# A minibinder for a salutaridine reductase-like protein

The target was a salutaridine reductase-like protein from flowering plants (Mesangiospermae), possibly a single domain of it. Its site comprised a strand running from Ile94 to Phe99, the neighboring loops, and a helix on either side.

Target sequence: MAETIESPTVATKRCAVVTGANKGIGLEICRQLASKGVLVVLTARDEKKGLQAVENLKATGLCNVIFHQLDVMDPSSIASLGDFVKSHFGKLDILVTLFYWNQRFTT

The 64-residue binder laid its first strand alongside that target strand, with a helix on each flank.

Starting sequence: QSFIKQYKNMKILAKIGEVSKMLILRLKNGKIVAEYYNDDDDDDDDEDDEILEEIAEFARRQSQ

Co-folded model of the target and the binder:
Amino acid sequence: MAETIESPTVATKRCAVVTGANKGIGLEICRQLASKGVLVVLTARDEKKGLQAVENLKATGLCNVIFHQLDVMDPSSIASLGDFVKSHFGKLDILVTLFYWNQRFTT
Amino acid sequence: QSFIKQYKNMKILAKIGEVSKMLILRLKNGKIVAEYYNDDDDDDDDEDDEILEEIAEFARRQSQ
């Protein structure tokens, strides 16, 4: 059972997952989504960096952000996130992936 | 080819999550290239399209 302030079954609430989101463009995408009232699952390979990113967003007043670890190269990690989303939100409305070429190169 | 593997894994995630809209943003040489991966062309929900368009526009601005 979800213990969030807002029910995960709210009819107008959207749920989004953003990959590679602990910094850079992915982090800013999370901020934009959360600012629009979308429930954002911020994902990153590095749990420590991801948790820090969520804390940074919350410090700016955005409460609708949570962290889930994700390694986009690991099918088991993919399945774990998928199960998490299904069990907590029922479905995923928006998936934003940021990758190609050089995920480590962000400014 | 890590791009293809990552792409395939994201499609698996989309299936598990029953994703309505998938936006893929590729960061290439400081530029964002946005690709839509939702082949259902039913009555578009303007809210989802607006959100994704704003995100793509925002990402392009960030890559200047």

All structures and binding effects were computed, and none was checked by experiment. Each round edited the template, the best binder so far, and was compared with it.

## The paired strands and their flanks

Round 1 made p.Leu13Asp + p.Leu25Lys + p.Glu54Thr. Leu13 had packed against target Leu81 and Leu95, Leu25 had touched target Leu98 within the strand pairing, and Glu54 had formed a salt bridge with target Lys36. Predicted affinity was far lower, and no reliable pose emerged. Placing charges at two hydrophobic contacts was a plausible cause.

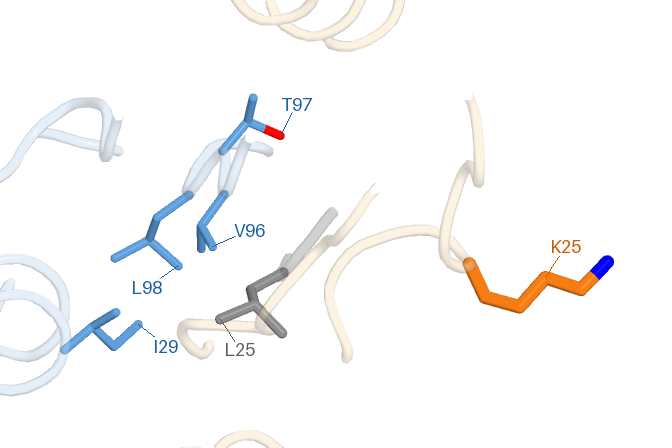
The p.Leu25Lys edit on the template's pose near target Val96 and Leu98, with the old side chain gray, the new one orange and target residues blue. Dashes in these pictures mark polar contacts in a single prediction; a bond that most other predictions lack is treated as absent in the text.

Round 2 introduced p.Lys21Tyr, at a strand residue whose backbone hydrogen-bonded to target Asp93 and Leu95. The edit was expected to reduce affinity greatly, and the binder could not be placed with confidence. Tyrosine can make the same backbone bonds, so the contacts left this unexplained.

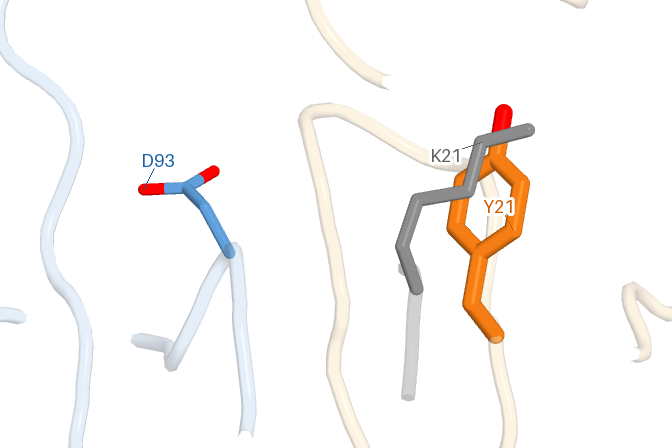
The p.Lys21Tyr edit on the template's pose, beside target Asp93.

Round 3 combined p.Ser20Asn + p.Leu25Glu. Ser20, in a loop, had grazed target Leu92 and Asp93, while Leu25 had rested on target Leu98. The variant was far inferior by the score, with an uncertain pose. Both charges had now fared badly at position 25, suggesting that its surroundings were too hydrophobic, although neither was tested alone.

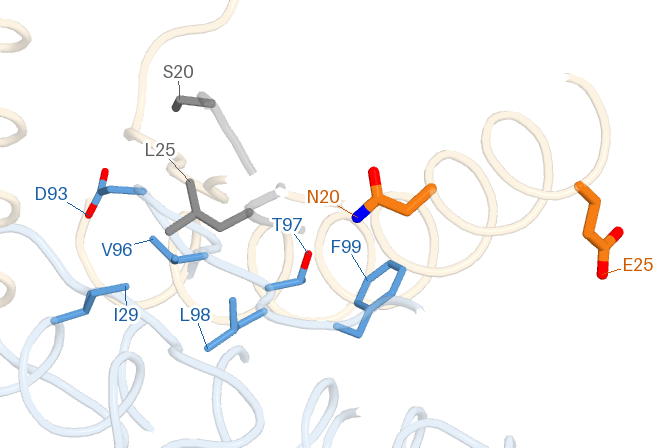
The p.Ser20Asn + p.Leu25Glu edits on the template's pose, near target Asp93 and Leu98.

In round 4, p.Met22Asn + p.Gln62Phe replaced a strand contact with target Leu95 and a marginal helix contact with target Ile25. Predicted affinity fell sharply, again without a dependable pose. Asparagine, being short, polar and a poor strand former, may have weakened the pairing, but Phe62 could also have contributed.

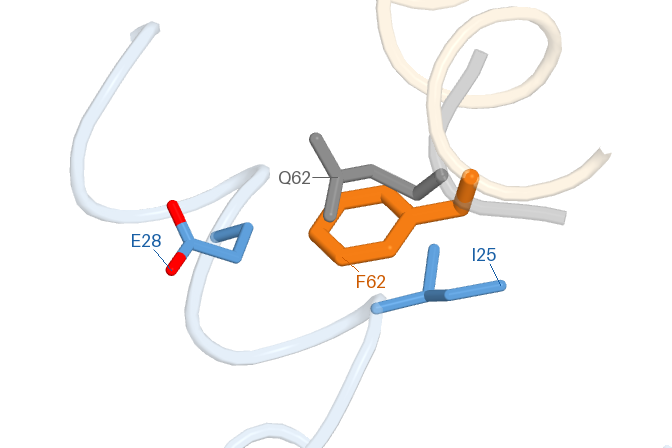
The p.Gln62Phe edit near target Ile25 and Glu28.

## The first helix and its neighbors

Round 5 made p.Ile16Tyr, where isoleucine had lain against target Gly82. Predicted affinity was essentially unchanged. Tyrosine also reached target Asp83 and Lys86, hydrogen-bonding to the former, while binder Ile12 lost contact with target Ile78. These changes may have cancelled out.

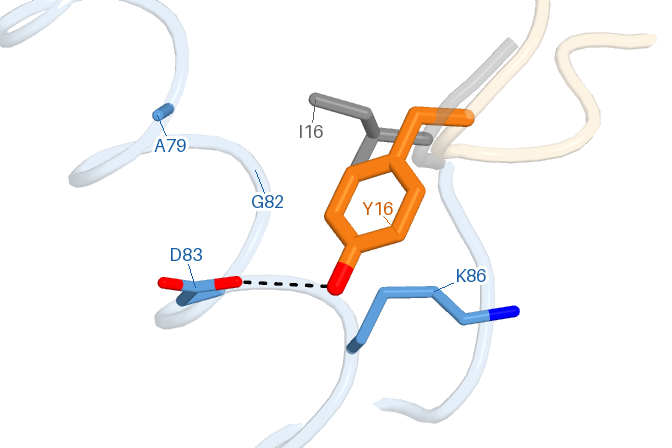
The p.Ile16Tyr edit beside target Gly82, Asp83 and Lys86.

Round 6 tested p.Phe3Trp + p.Leu27Met. Phe3 had packed on target Phe99, and Leu27 had brushed target Phe99 through Trp101. The variant was level with the template by the score. Trp3 apparently traded one aromatic partner for another, moving to target Trp101, and Met27 remained peripheral.

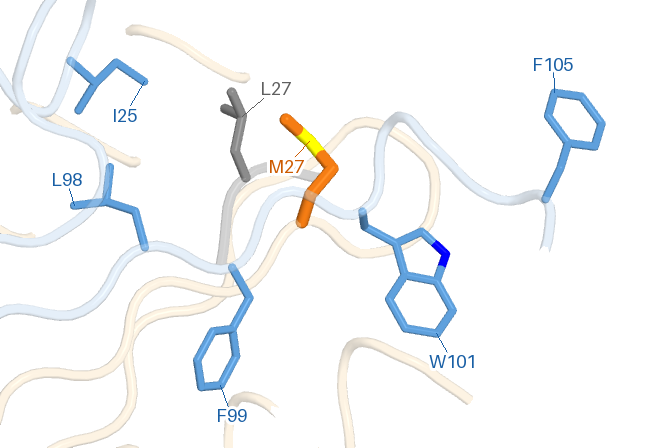
The p.Leu27Met edit near target Phe99 and Trp101.

Round 7 brought p.Gln6Glu + p.Ile16Leu + p.Glu54Tyr. Gln6 had contacted target Val72, Met73 and Phe99, Ile16 target Gly82, and Glu54 target Lys36. Little change in affinity was expected. Glu6 kept only target Phe99, Leu16 stayed on target Gly82, and Tyr54 replaced the salt bridge with packing and a hydrogen bond to target Gln32. That gain may have offset the losses.

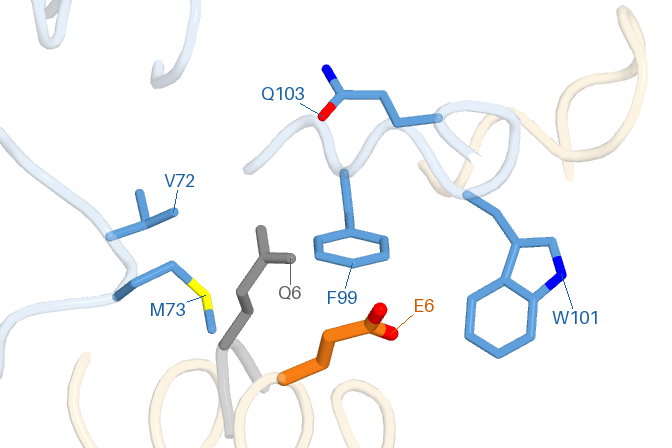
The p.Gln6Glu edit near target Val72, Met73 and Phe99.

Round 8 paired p.Gln6Phe + p.Leu27Met, revisiting the glutamine on target Val72, Met73 and Phe99 and the leucine at the strand's end. Predicted affinity was higher, and both edits entered the template. Phe6 kept those partners and added target Thr97, while Met27 touched target Tyr100 and made a backbone bond to target Phe99. An aromatic ring suited this hydrophobic patch, and round 6 had shown no gain with Met27, so Phe6 was the likelier contributor, though it was not isolated.

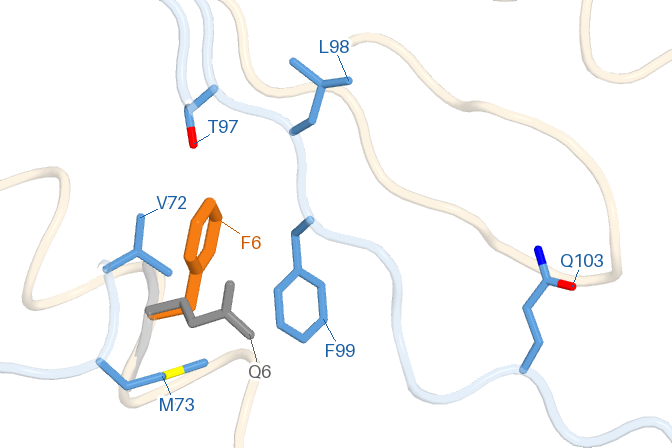
The p.Gln6Phe edit among target Val72, Met73, Thr97 and Phe99.

## The loops and the approach to the target strand

Round 9 applied p.Gly17Thr + p.Ser20Lys + p.Asp39Asn. Gly17 and Ser20 had made backbone bonds to target Leu92 and Asp93, respectively, and Asp39 had no stable partner on the target. The combination was expected to enhance affinity and became the template. Thr17 retained its bond and packed on target Val85 and Leu92, Lys20 formed a salt bridge with target Asp93, and Asn39 stayed clear. Filling the space beside glycine and pairing opposite charges could both have helped.

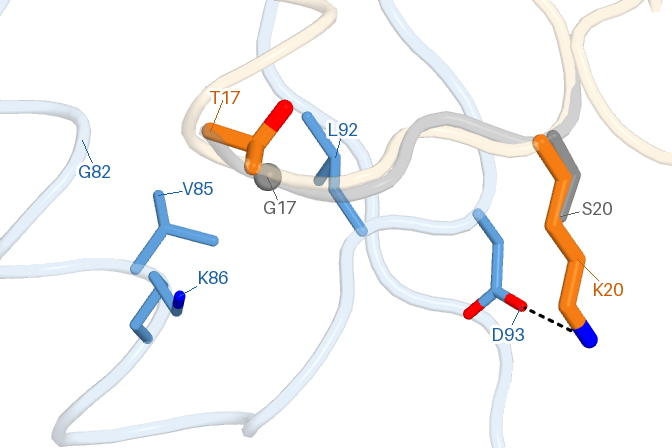
The p.Gly17Thr + p.Ser20Lys edits near target Val85, Leu92 and Asp93.

Round 10 made p.Asp48Ile in the second helix. The aspartate had touched target Ile94 and formed a salt bridge with target Arg14, but lay close to the like charge of target Asp93. The variant was superior by the score and was carried forward. Isoleucine packed on target Arg14 and Ile94, and binder Glu47 still paired with that arginine. Relieving repulsion and supplying a nonpolar surface probably outweighed the lost bridge.

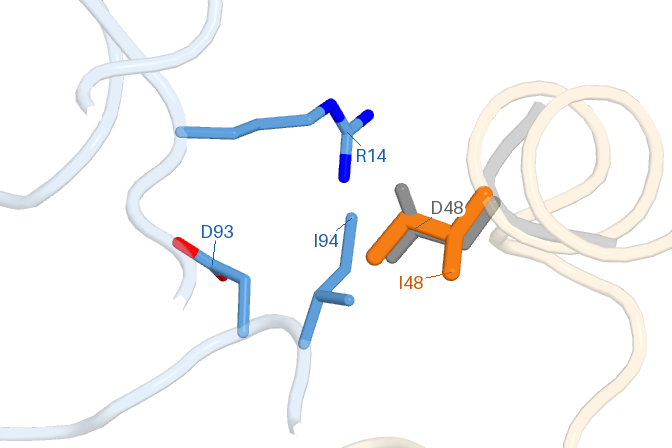
The p.Asp48Ile edit beside target Arg14, Asp93 and Ile94.

Round 11 tried p.Ile16Tyr + p.Glu18Asn + p.Val19Ala. Ile16 had touched target Gly82, Glu18 had formed a salt bridge with target Lys91, and Val19 had packed along target Leu92 to Leu95. Predicted affinity was lower. Tyr16 shifted to target Ala79, Asn18 lost the bridge, and Ala19 reached only target Leu92. Any of these, or their combination, could have been responsible.

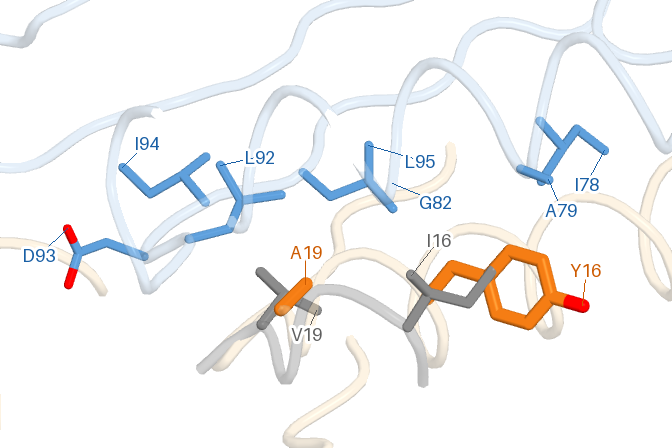
The p.Ile16Tyr + p.Val19Ala edits near target Ala79, Gly82 and Leu92.

## Along the helices and the central strand

Round 12 placed p.Gln1Tyr at the amino terminus, where glutamine had skimmed target Phe99. This was inferior by the score. Tyrosine found no lasting partner, but so small a change in contacts did not explain the decline.

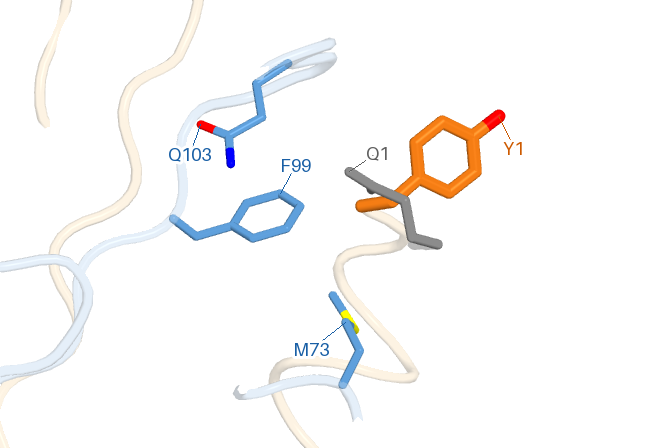
The p.Gln1Tyr edit with target Met73, Phe99 and Gln103.

In round 13, p.Met22Pro + p.Ile51Lys altered residues resting on target Leu95 and Lys36, respectively. Affinity was expected to be greatly reduced. Pro22 still touched target Leu95, Lys51 lay against target Val38 and Ile94, and binder Glu18 and Lys20 lost interactions with the target loop. Proline may have distorted the strand, and lysine was probably ill suited to its nonpolar neighbors.

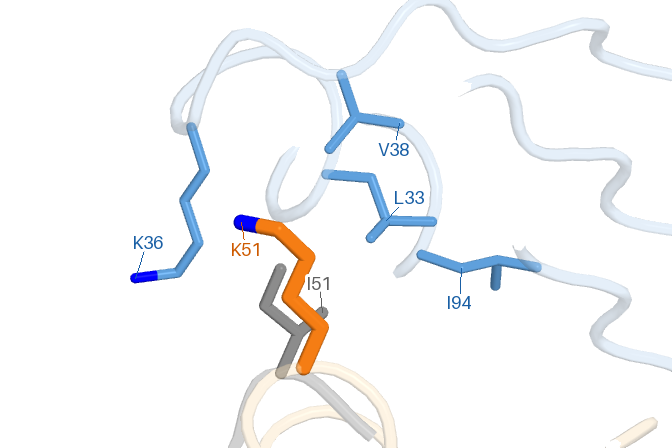
The p.Ile51Lys edit among target Leu33, Lys36, Val38 and Ile94.

Round 14 introduced p.Leu13Pro + p.Leu52Asn. Leu13 had packed against target Ile78, Leu81 and Leu95, whereas Leu52 had only grazed target Ile94 and Val96. Predicted affinity was much lower. The pose shifted, Pro13 held no steady contact, and binder Lys5 and Phe6 lost some packing. As in round 1, removing this hydrophobic anchor was a likely cause, here compounded by proline's tendency to break helices.

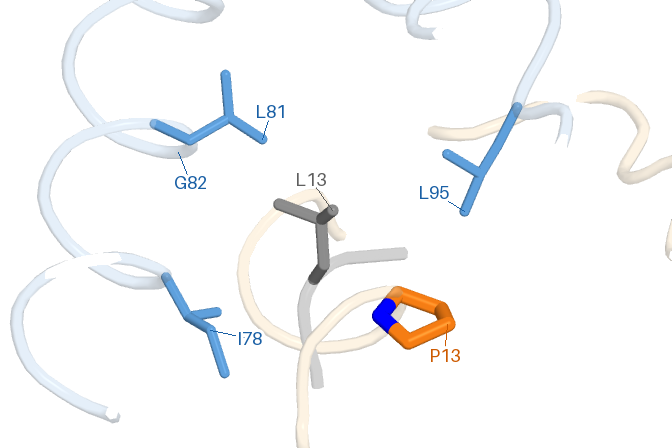
The p.Leu13Pro edit near target Ile78, Leu81 and Leu95.

Round 15 restored two starting residues with p.Phe6Gln + p.Thr17Gly. Phe6 had covered target Val72, Met73 and Thr97 to Phe99, and Thr17 had packed on target Val85 and Leu92. The variant was far inferior by the score. Gln6 no longer reached target Thr97 or Leu98, and Gly17 kept only its backbone bond. This supported the value of the pair's packing without separating their contributions.

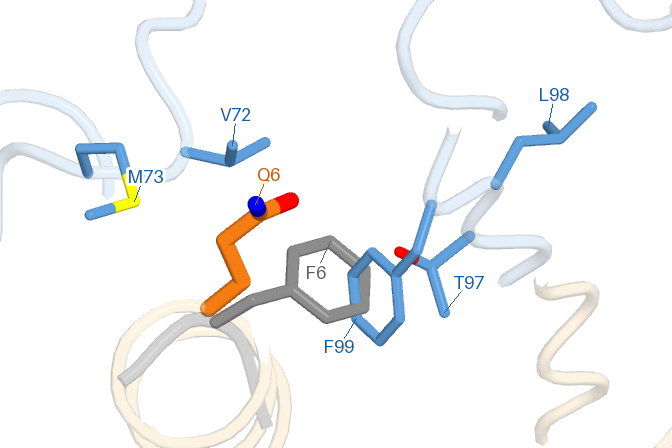
The p.Phe6Gln edit beside target Val72, Met73, Thr97 and Leu98.

Round 16 made p.Leu23Phe + p.Leu25Phe + p.Phe58Ile. The leucines had paired through their backbones with target Leu95, Thr97 and Phe99, and Phe58 had packed on target Ile25, Glu28 and Ile29. Predicted affinity dropped steeply. Both new rings touched target Val96 and the pairing persisted, but Ile58 lost the two target isoleucines. Crowding along the strand or poorer helix packing might have been responsible.

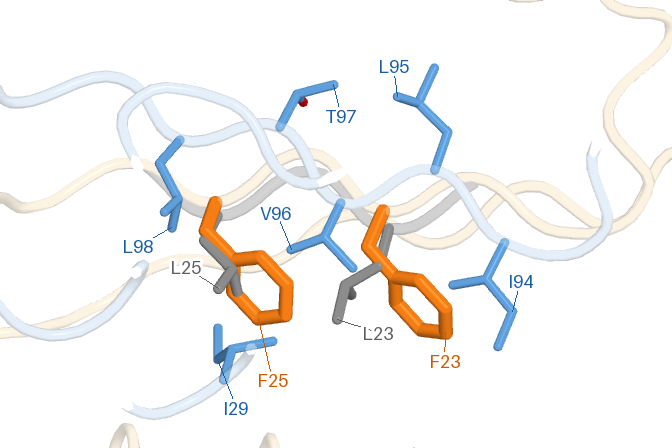
The p.Leu23Phe + p.Leu25Phe edits near target Val96 and Leu98.

Round 17 tested p.Val19Ala alone, shortening the side chain that lay along target Leu92 to Leu95. Predicted affinity was about the same, and the template was retained. Alanine touched only target Leu92, so the other contacts seemed dispensable. The decline in round 11 therefore more likely involved its other edits or their combination.

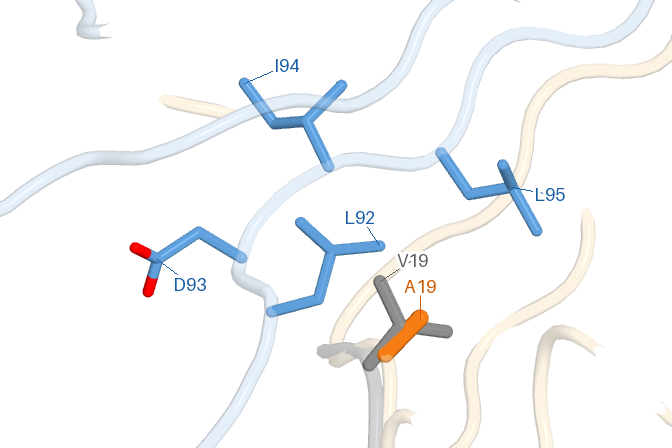
The p.Val19Ala edit beside target Leu92 through Leu95.

## The whole interface

The best design came from round 10 and carried p.Gln6Phe + p.Gly17Thr + p.Ser20Lys + p.Leu27Met + p.Asp39Asn + p.Asp48Ile. It was far superior to the start by the score, with a confidently modeled interface.

Final sequence: QSFIKFYKNMKILAKITEVKKMLILRMKNGKIVAEYYNNDDDDDDDEIDEILEEIAEFARRQSQ

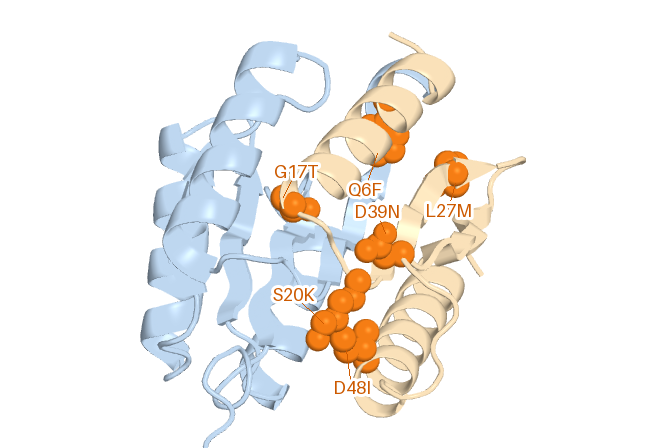
The final complex, with the target pale blue, the binder pale orange and side chains differing from the start as orange spheres.

The predictions favored a binder strand paired with target Asp93 to Phe99, retaining Lys21, Met22 and the leucines at 23 and 25. On one flank, they favored an aromatic ring at binder position 6 against target Val72, Met73 and Phe99, leucine at 13 against target Leu81 and Leu95, and threonine at 17 against target Val85 and Leu92. On the other, they favored a nonpolar residue at binder position 48 against target Ile94, with Phe58 retained on the target helix. Binder Glu18 and Lys20 complemented target Lys91 and Asp93, while positions 16 and 19 tolerated some variation.

The predictions disfavored tyrosine at binder position 1 or 21 and an acid at 48, close to target Asp93. On evidence from combined edits, they also disfavored charges at hydrophobic contacts, proline within the first helix or strand, and bulkier rings along the strand pairing.